The target is the late competence development protein ComFB from Tissierellales.

Target sequence: MTKNYMEILVKNALNEIIDKYDICKCDKCKKDIMAIALNNLPPKYFLSSNDESEKTSFLLDRQIKISVLAKVIEAIEIFTSKKNLAL

Starting nanobody binder, numbered sequentially: QVQLQESGGGLVQAGGSLRLSCAASGSFFILITPGWYRQAPGKQRELVAAIRRAGSAEYANSVKGRFTISRDNAANTVYLQMNSLKPEDTAVYYCNVETLNLNGEEYQYWGQGTQVTVSS

Modelled complex:
């Protein structure tokens, strides 16, 4: 199955920072936060002809990682505002 | 390191307008909740406005309807549009930013302060 490598970065960023927020941290809530972030990031797929080093370079790229972290923070804020409105 | 560049203060007559800017520069950081505080002589520093990354804003009651905070995430810049200024708005205005880096470290930075003086 084709894999969006942006999912790896989003999951890693969320796990790194989620404890800084007083929010629900269950699997369903994490999935919703990840979905919000991924919908606001370009997907990243690799062709069979791409070297494995290209995947590693993408996952370690600090500019990409900071962009992903920004979108994850925005996703947490959006998720929190929707939950507050439901109260 | 994150560095702040503030601009936009000065002397203005009551009823006038000013626009404050605070630009943050550095490598590999995220502005989380930048904002503006002010301090008049003999008074405590008070929150004027703050804005979250997704755009939600908070305002002091004394400035609601007159001041608007905004941010440009691509430029790491926060703005305060101050309309219908009153003499009681006279204060030193400080940019405050909270940052997050790739190591998950949080830092808070304060600007040098910008004098706003509103004459009657």

All structures and effects described here are model predictions, and none has been checked by experiment.

## Trial 1

Problem: The binder's L102, in CDR3, lies against target R62, K65 and I66, while G104 makes a backbone hydrogen bond to target K20. What does L102→F + G104→L do?

Solution: The predicted effect is neutral, so the starting design remains the current lead. F102 keeps the same partners. L104 reaches target E16 and L69 but loses the hydrogen bond, so gains and losses may cancel.

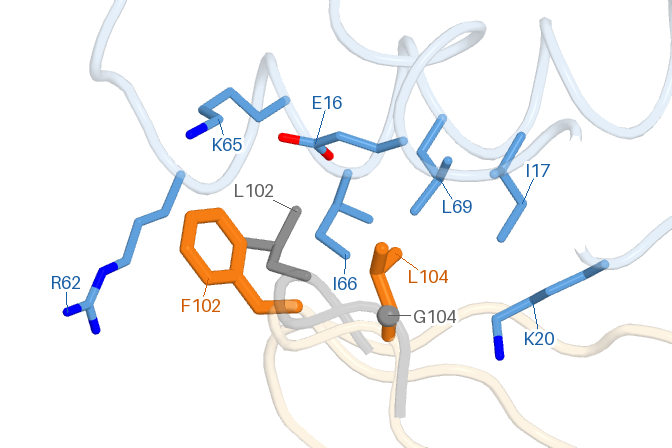
L102→F + G104→L beside target E16, K20, R62, K65, I66 and L69, with old side chains gray, new ones orange and target residues blue. Each close-up shows one of several predicted models, with close polar atoms joined by dashes; only those that persist from model to model count as bonds in the text.

## Trial 2

Problem: In CDR1, F28 rests on target R62 and Q63. In CDR2, R53 touches target A70, salt-bridges E74 and makes a backbone hydrogen bond to E77. How does F28→Y + R53→L fare?

Solution: It is predicted to strengthen binding and becomes the current lead. Y28 keeps its partners. L53 gives up the salt bridge, retains the backbone bond and adds target I73, which binder I32 now touches in place of I30. Covering this nonpolar patch may be worth more than an exposed charge pair.

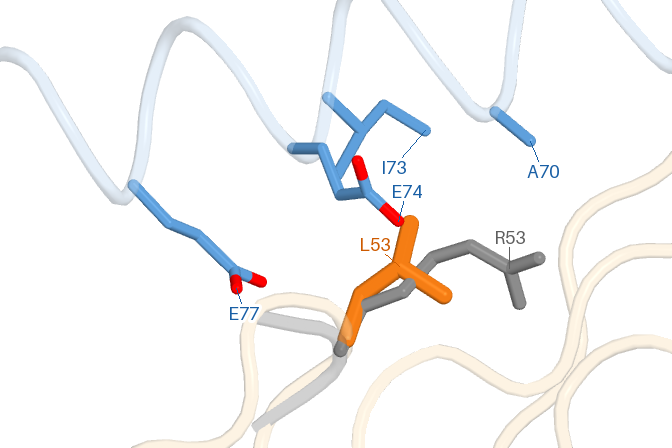
R53→L beside target A70, I73, E74 and E77.

## Trial 3

Problem: In CDR1, F29 grazes target I66 and I32 contacts target I73. What follows from F29→A + I32→V?

Solution: The variant underperforms in silico. Both smaller side chains keep their partners, and binder Y28, I30 and L100 even gain contacts, so the contacts do not explain the loss.

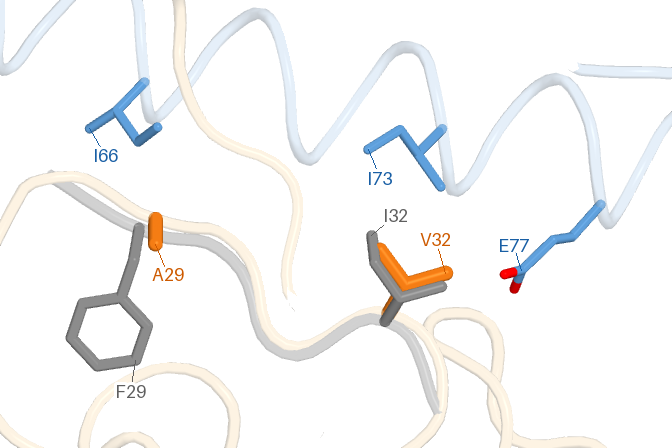
I32→V + F29→A beside target I66, I73 and E77.

## Trial 4

Problem: F29 and CDR3's N101 only brush target I66 and L69, respectively, whereas L53 covers target A70, I73 and E74. What is expected of F29→L + L53→T + N101→R?

Solution: It is predicted to diminish binding sharply. L29 and R101 remain peripheral. T53 adds a hydrogen bond to target E77 but loses A70, suggesting that a short polar side chain covers this patch poorly.

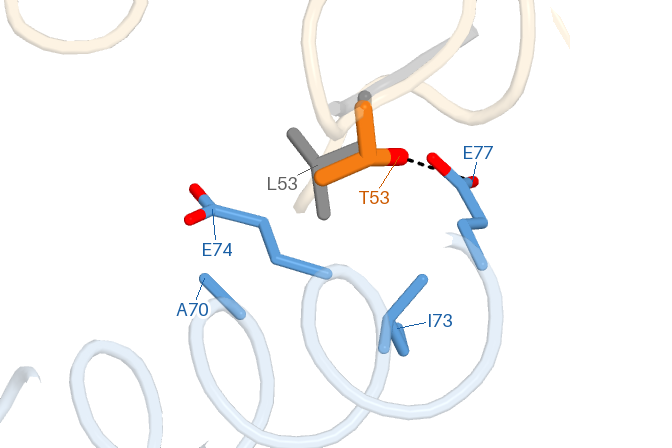
L53→T beside target A70, I73, E74 and E77.

## Trial 5

Problem: Y28 meets target R62 and Q63, and CDR2's R52 leans on target E77. How does Y28→F + R52→K compare?

Solution: It is about level by the score, and the current lead stays. Both residues keep their partners. With the ring and the positive charge preserved, the tyrosine hydroxyl appears to matter little.

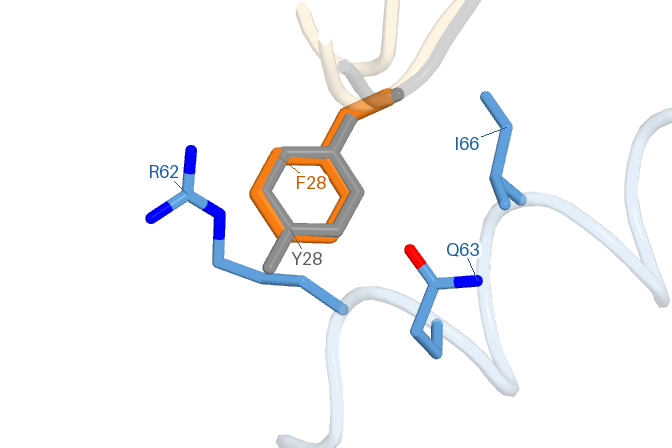
Y28→F beside target R62, Q63 and I66.

## Trial 6

Problem: F29 skims target I66, L53 covers target A70, I73 and E74, and CDR3's L100 sits loosely among target I17, K20, I66, L69 and I73. What about F29→K + L53→F + L100→F?

Solution: The predicted effect is strongly negative. The binder cannot be placed reliably, so its new contacts are unknown. The added rings might crowd the interface, but no single substitution can be blamed.

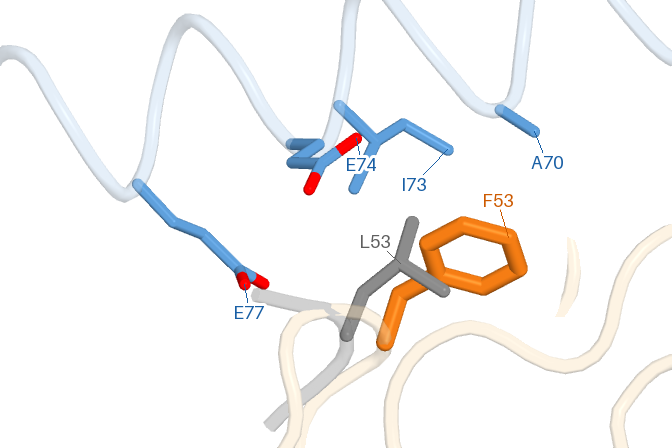
L53→F beside target A70, I73, E74 and E77.

## Trial 7

Problem: Y28 adjoins target R62 and Q63, L53 lies over target A70, I73 and E74, and CDR3's N103 has no lasting partner. What does Y28→F + L53→R + N103→G do?

Solution: It is predicted to weaken binding. R53 restores the salt bridge to target E74, while binder I32 loses target I73. Since Y28→F seemed harmless in trial 5, this supports leucine at 53, although G103 could also cost something by loosening its loop.

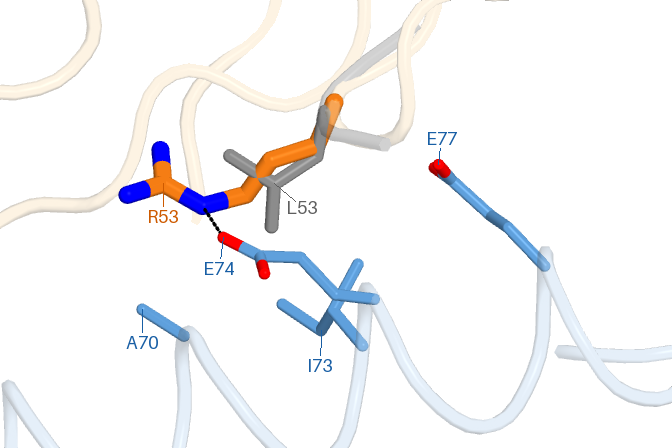
L53→R beside target A70, I73, E74 and E77.

## Trial 8

Problem: CDR1's I30 nestles against target I66, L69 and A70, and R52 against target E77. How does I30→V + R52→F fare?

Solution: It is inferior by the score. V30 keeps its partners and adds target I73, while F52 hardly reaches E77. Removing a positive charge beside that glutamate is the likelier cause.

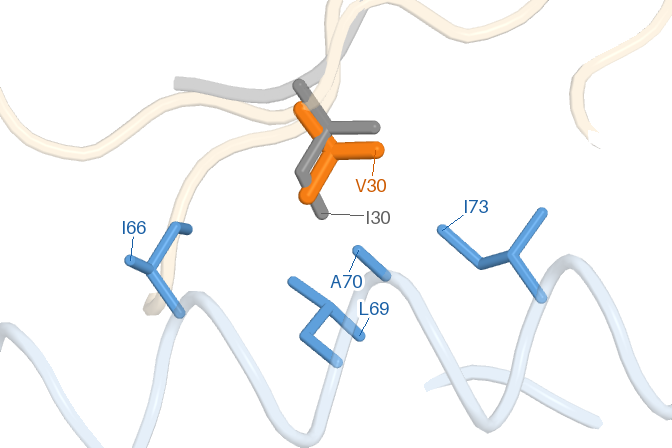
I30→V beside target I66, L69, A70 and I73.

## Trial 9

Problem: I30 contacts target I66, L69 and A70, L100 lightly touches the patch around target L69, and L102 meets target R62, K65 and I66. What follows from I30→E + L100→F + L102→W?

Solution: The variant underperforms badly in silico, and no dependable binding arrangement emerges. A carboxylate would be costly to bury among nonpolar residues, and the larger CDR3 side chains may also fit poorly.

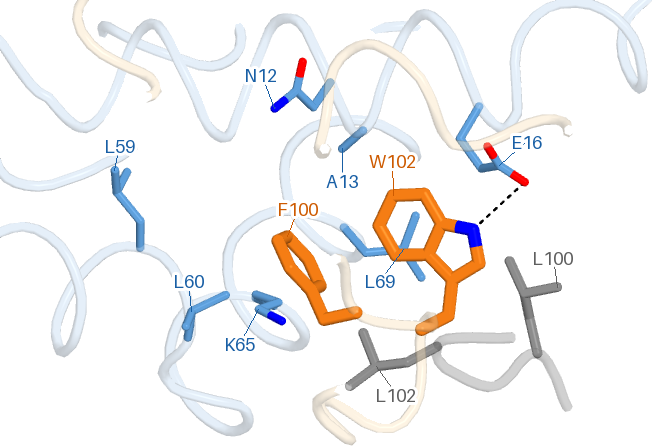
L102→W + L100→F with target E16, L59, L60, K65 and L69.

## Trial 10

Problem: Y28 rests on target R62 and Q63, L100 grazes target I17, K20, I66, L69 and I73, and G104's backbone bonds to K20. What is expected of Y28→R + L100→Q + G104→D?

Solution: It is predicted to weaken binding greatly. Q100 hydrogen-bonds to target K20 and D104 salt-bridges it, but R28 brings a positive charge close to target R62. That repulsion, along with polar groups near a greasy patch, probably outweighs the new bonds.

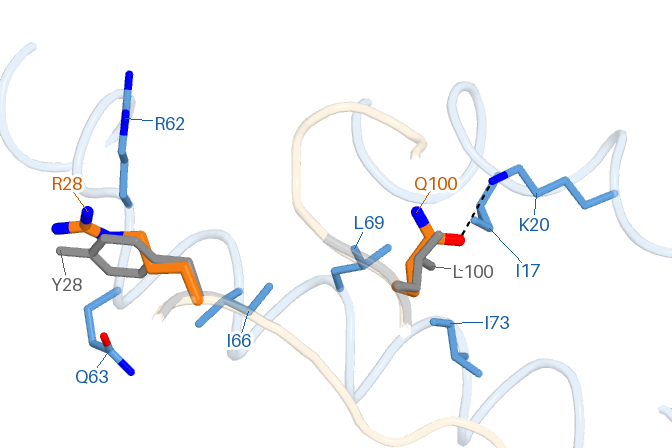
L100→Q + Y28→R beside target I17, K20, R62, Q63 and L69.

## Trial 11

Problem: Y28 faces target R62 and Q63, L53 covers target A70, I73 and E74, and L100 sits loosely near target I17, K20 and L69. How does Y28→Q + L53→R + L100→Y compare?

Solution: It is far inferior by the score. Q28 hydrogen-bonds to target R62, Y100 presses on I17, K20 and L69, and R53 trades I73 for the E74 salt bridge. The new polar bonds may not repay the loss of the ring at 28 and the leucine at 53.

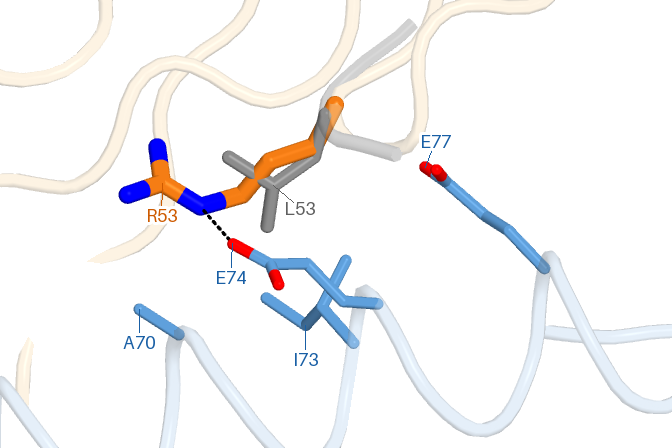
L53→R beside target A70, I73, E74 and E77.

## Trial 12

Problem: I30 touches target I66, L69 and A70, I32 touches target I73, and G104's backbone bonds to target K20. What does I30→V + I32→L + G104→L do?

Solution: It is predicted to boost binding and becomes the current lead. V30 and L32 keep their partners. L104 loses the hydrogen bond but spreads over target E16, I17 and L69, and binder L100 settles against L69. Broader nonpolar burial plausibly helps, though G104→L brought no net gain in trial 1's combination.

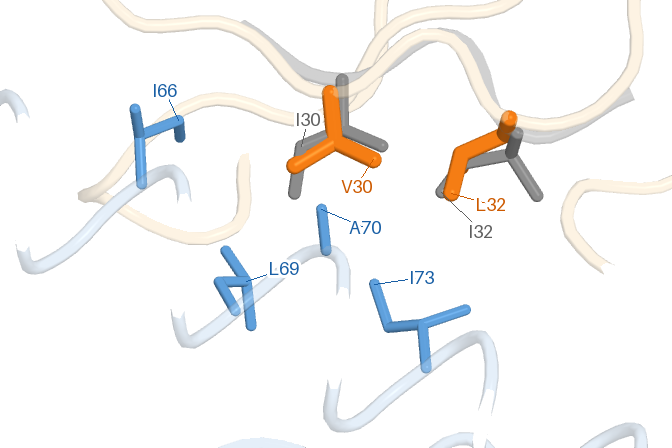
I30→V + I32→L beside target I66, L69, A70 and I73.

## Trial 13

Problem: Y28 meets target R62 and Q63, R52 now only brushes target E77, and L53 covers target A70, I73 and E74. What about Y28→I + R52→Q + L53→Q?

Solution: The predicted effect is strongly negative. I28 swaps target Q63 for I66, Q52 lies against E77, and Q53 adds a hydrogen bond to A70's backbone. Contacts persist, so the cost may lie in giving up a ring, a positive charge and a nonpolar side chain together.

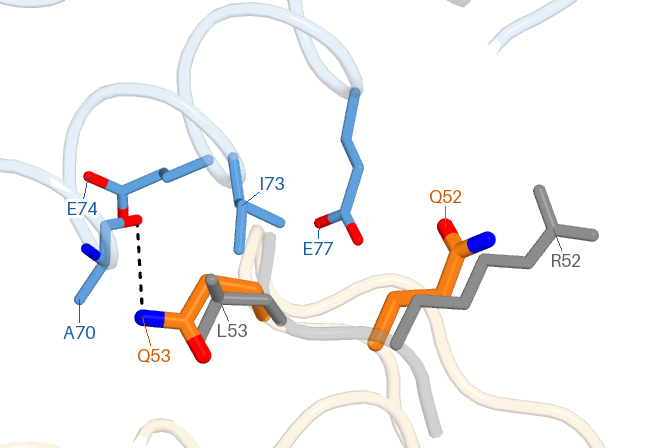
L53→Q + R52→Q beside target A70, I73, E74 and E77.

## Trial 14

Problem: F29 skims target I66, and L104 lies across target E16, I17 and L69. How does F29→L + L104→Y fare?

Solution: Predicted binding is essentially unchanged, and the current lead stays. L29 remains marginal, while Y104 covers the same residues and makes a backbone hydrogen bond to target K20. This edge of the site seems to accept either bulky side chain.

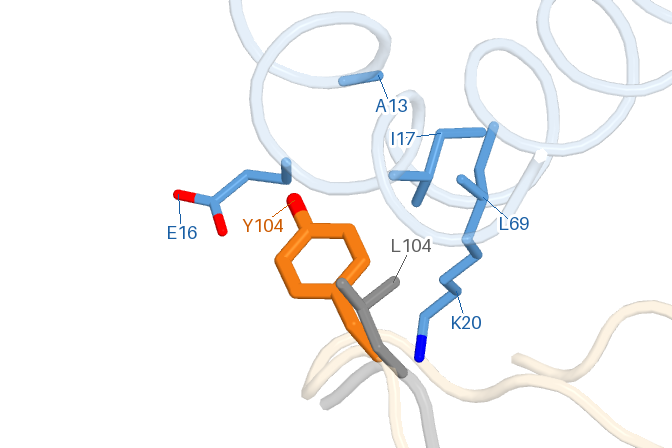
L104→Y beside target A13, E16, I17, K20 and L69.

## Trial 15

Problem: CDR1's T33 and CDR2's S56 have no consistent target partner, while L100 contacts target L69. What follows from T33→R + S56→R + L100→I?

Solution: The variant outperforms in silico and becomes the current lead. I100 contacts target K20 instead of L69, and neither arginine finds a stable partner. Isoleucine may fit better, or the arginines may attract target E74 and E77 from a distance, but the contacts cannot settle this.

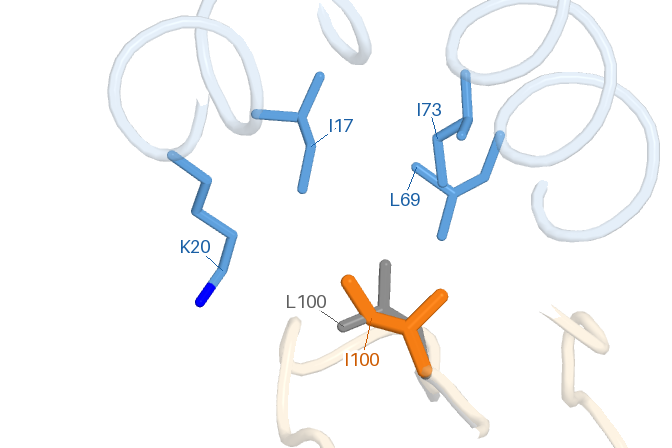
L100→I beside target I17, K20, L69 and I73.

## Trial 16

Problem: L32 touches target I73, and L53 covers target A70, I73 and E74. What is expected of L32→I + L53→F?

Solution: It is predicted to diminish binding. F53 keeps leucine's partners, but I32 loses its hold on I73. The larger ring may crowd it out, or isoleucine's shape may suit this spot less well.

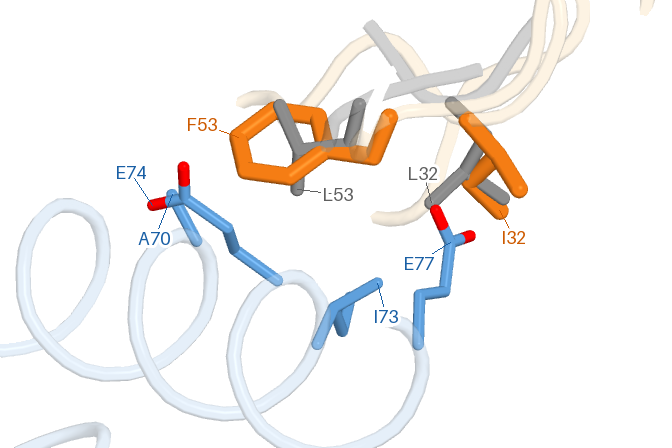
L53→F + L32→I beside target A70, I73, E74 and E77.

## The final design and what the target wants

The best design comes from trial 15 and is far superior to the start by the score, with a confidently modelled interface. It carries F28→Y + I30→V + I32→L + T33→R + R53→L + S56→R + L100→I + G104→L.

Final sequence: QVQLQESGGGLVQAGGSLRLSCAASGSYFVLLRPGWYRQAPGKQRELVAAIRLAGRAEYANSVKGRFTISRDNAANTVYLQMNSLKPEDTAVYYCNVETINLNLEEYQYWGQGTQVTVSS

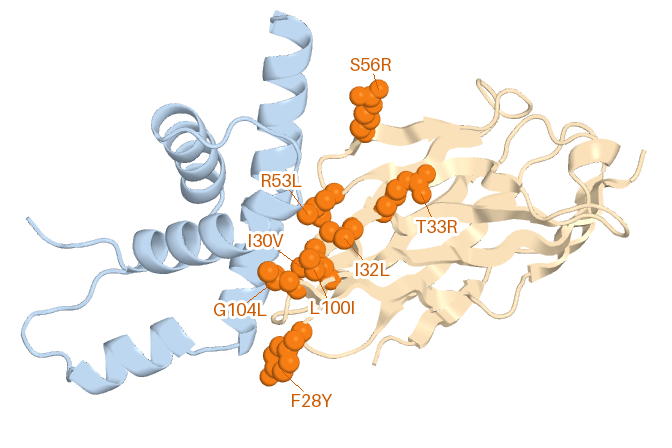
The whole final complex, with the target pale blue, the binder pale orange and side chains that differ from the start as orange spheres.

The predictions favor covering the target's nonpolar helical surface with moderately sized aliphatic side chains. Binder V30 covers target I66, L69 and A70, L32 and L53 share I73, L102 meets R62, K65 and I66, and L104 (or tyrosine) spans E16, I17 and L69. Position 100 appears to suit isoleucine or leucine, and position 28 an aromatic ring against target R62 and Q63.

Polar bonds frame this core in the model. The backbones of binder L53 and A54 bond to target E77, while L104's backbone and E106's side chain engage target K20. A positive residue at binder position 52 seems worth keeping.

The predictions disfavor polar or aromatic replacements at binder positions 53 and 100, an acid at 30, and a positive charge at 28 beside target R62. Substitutions always came in groups, so each preference is an inference, but extra hydrogen bonds and salt bridges repeatedly fail to make up for lost nonpolar side chains.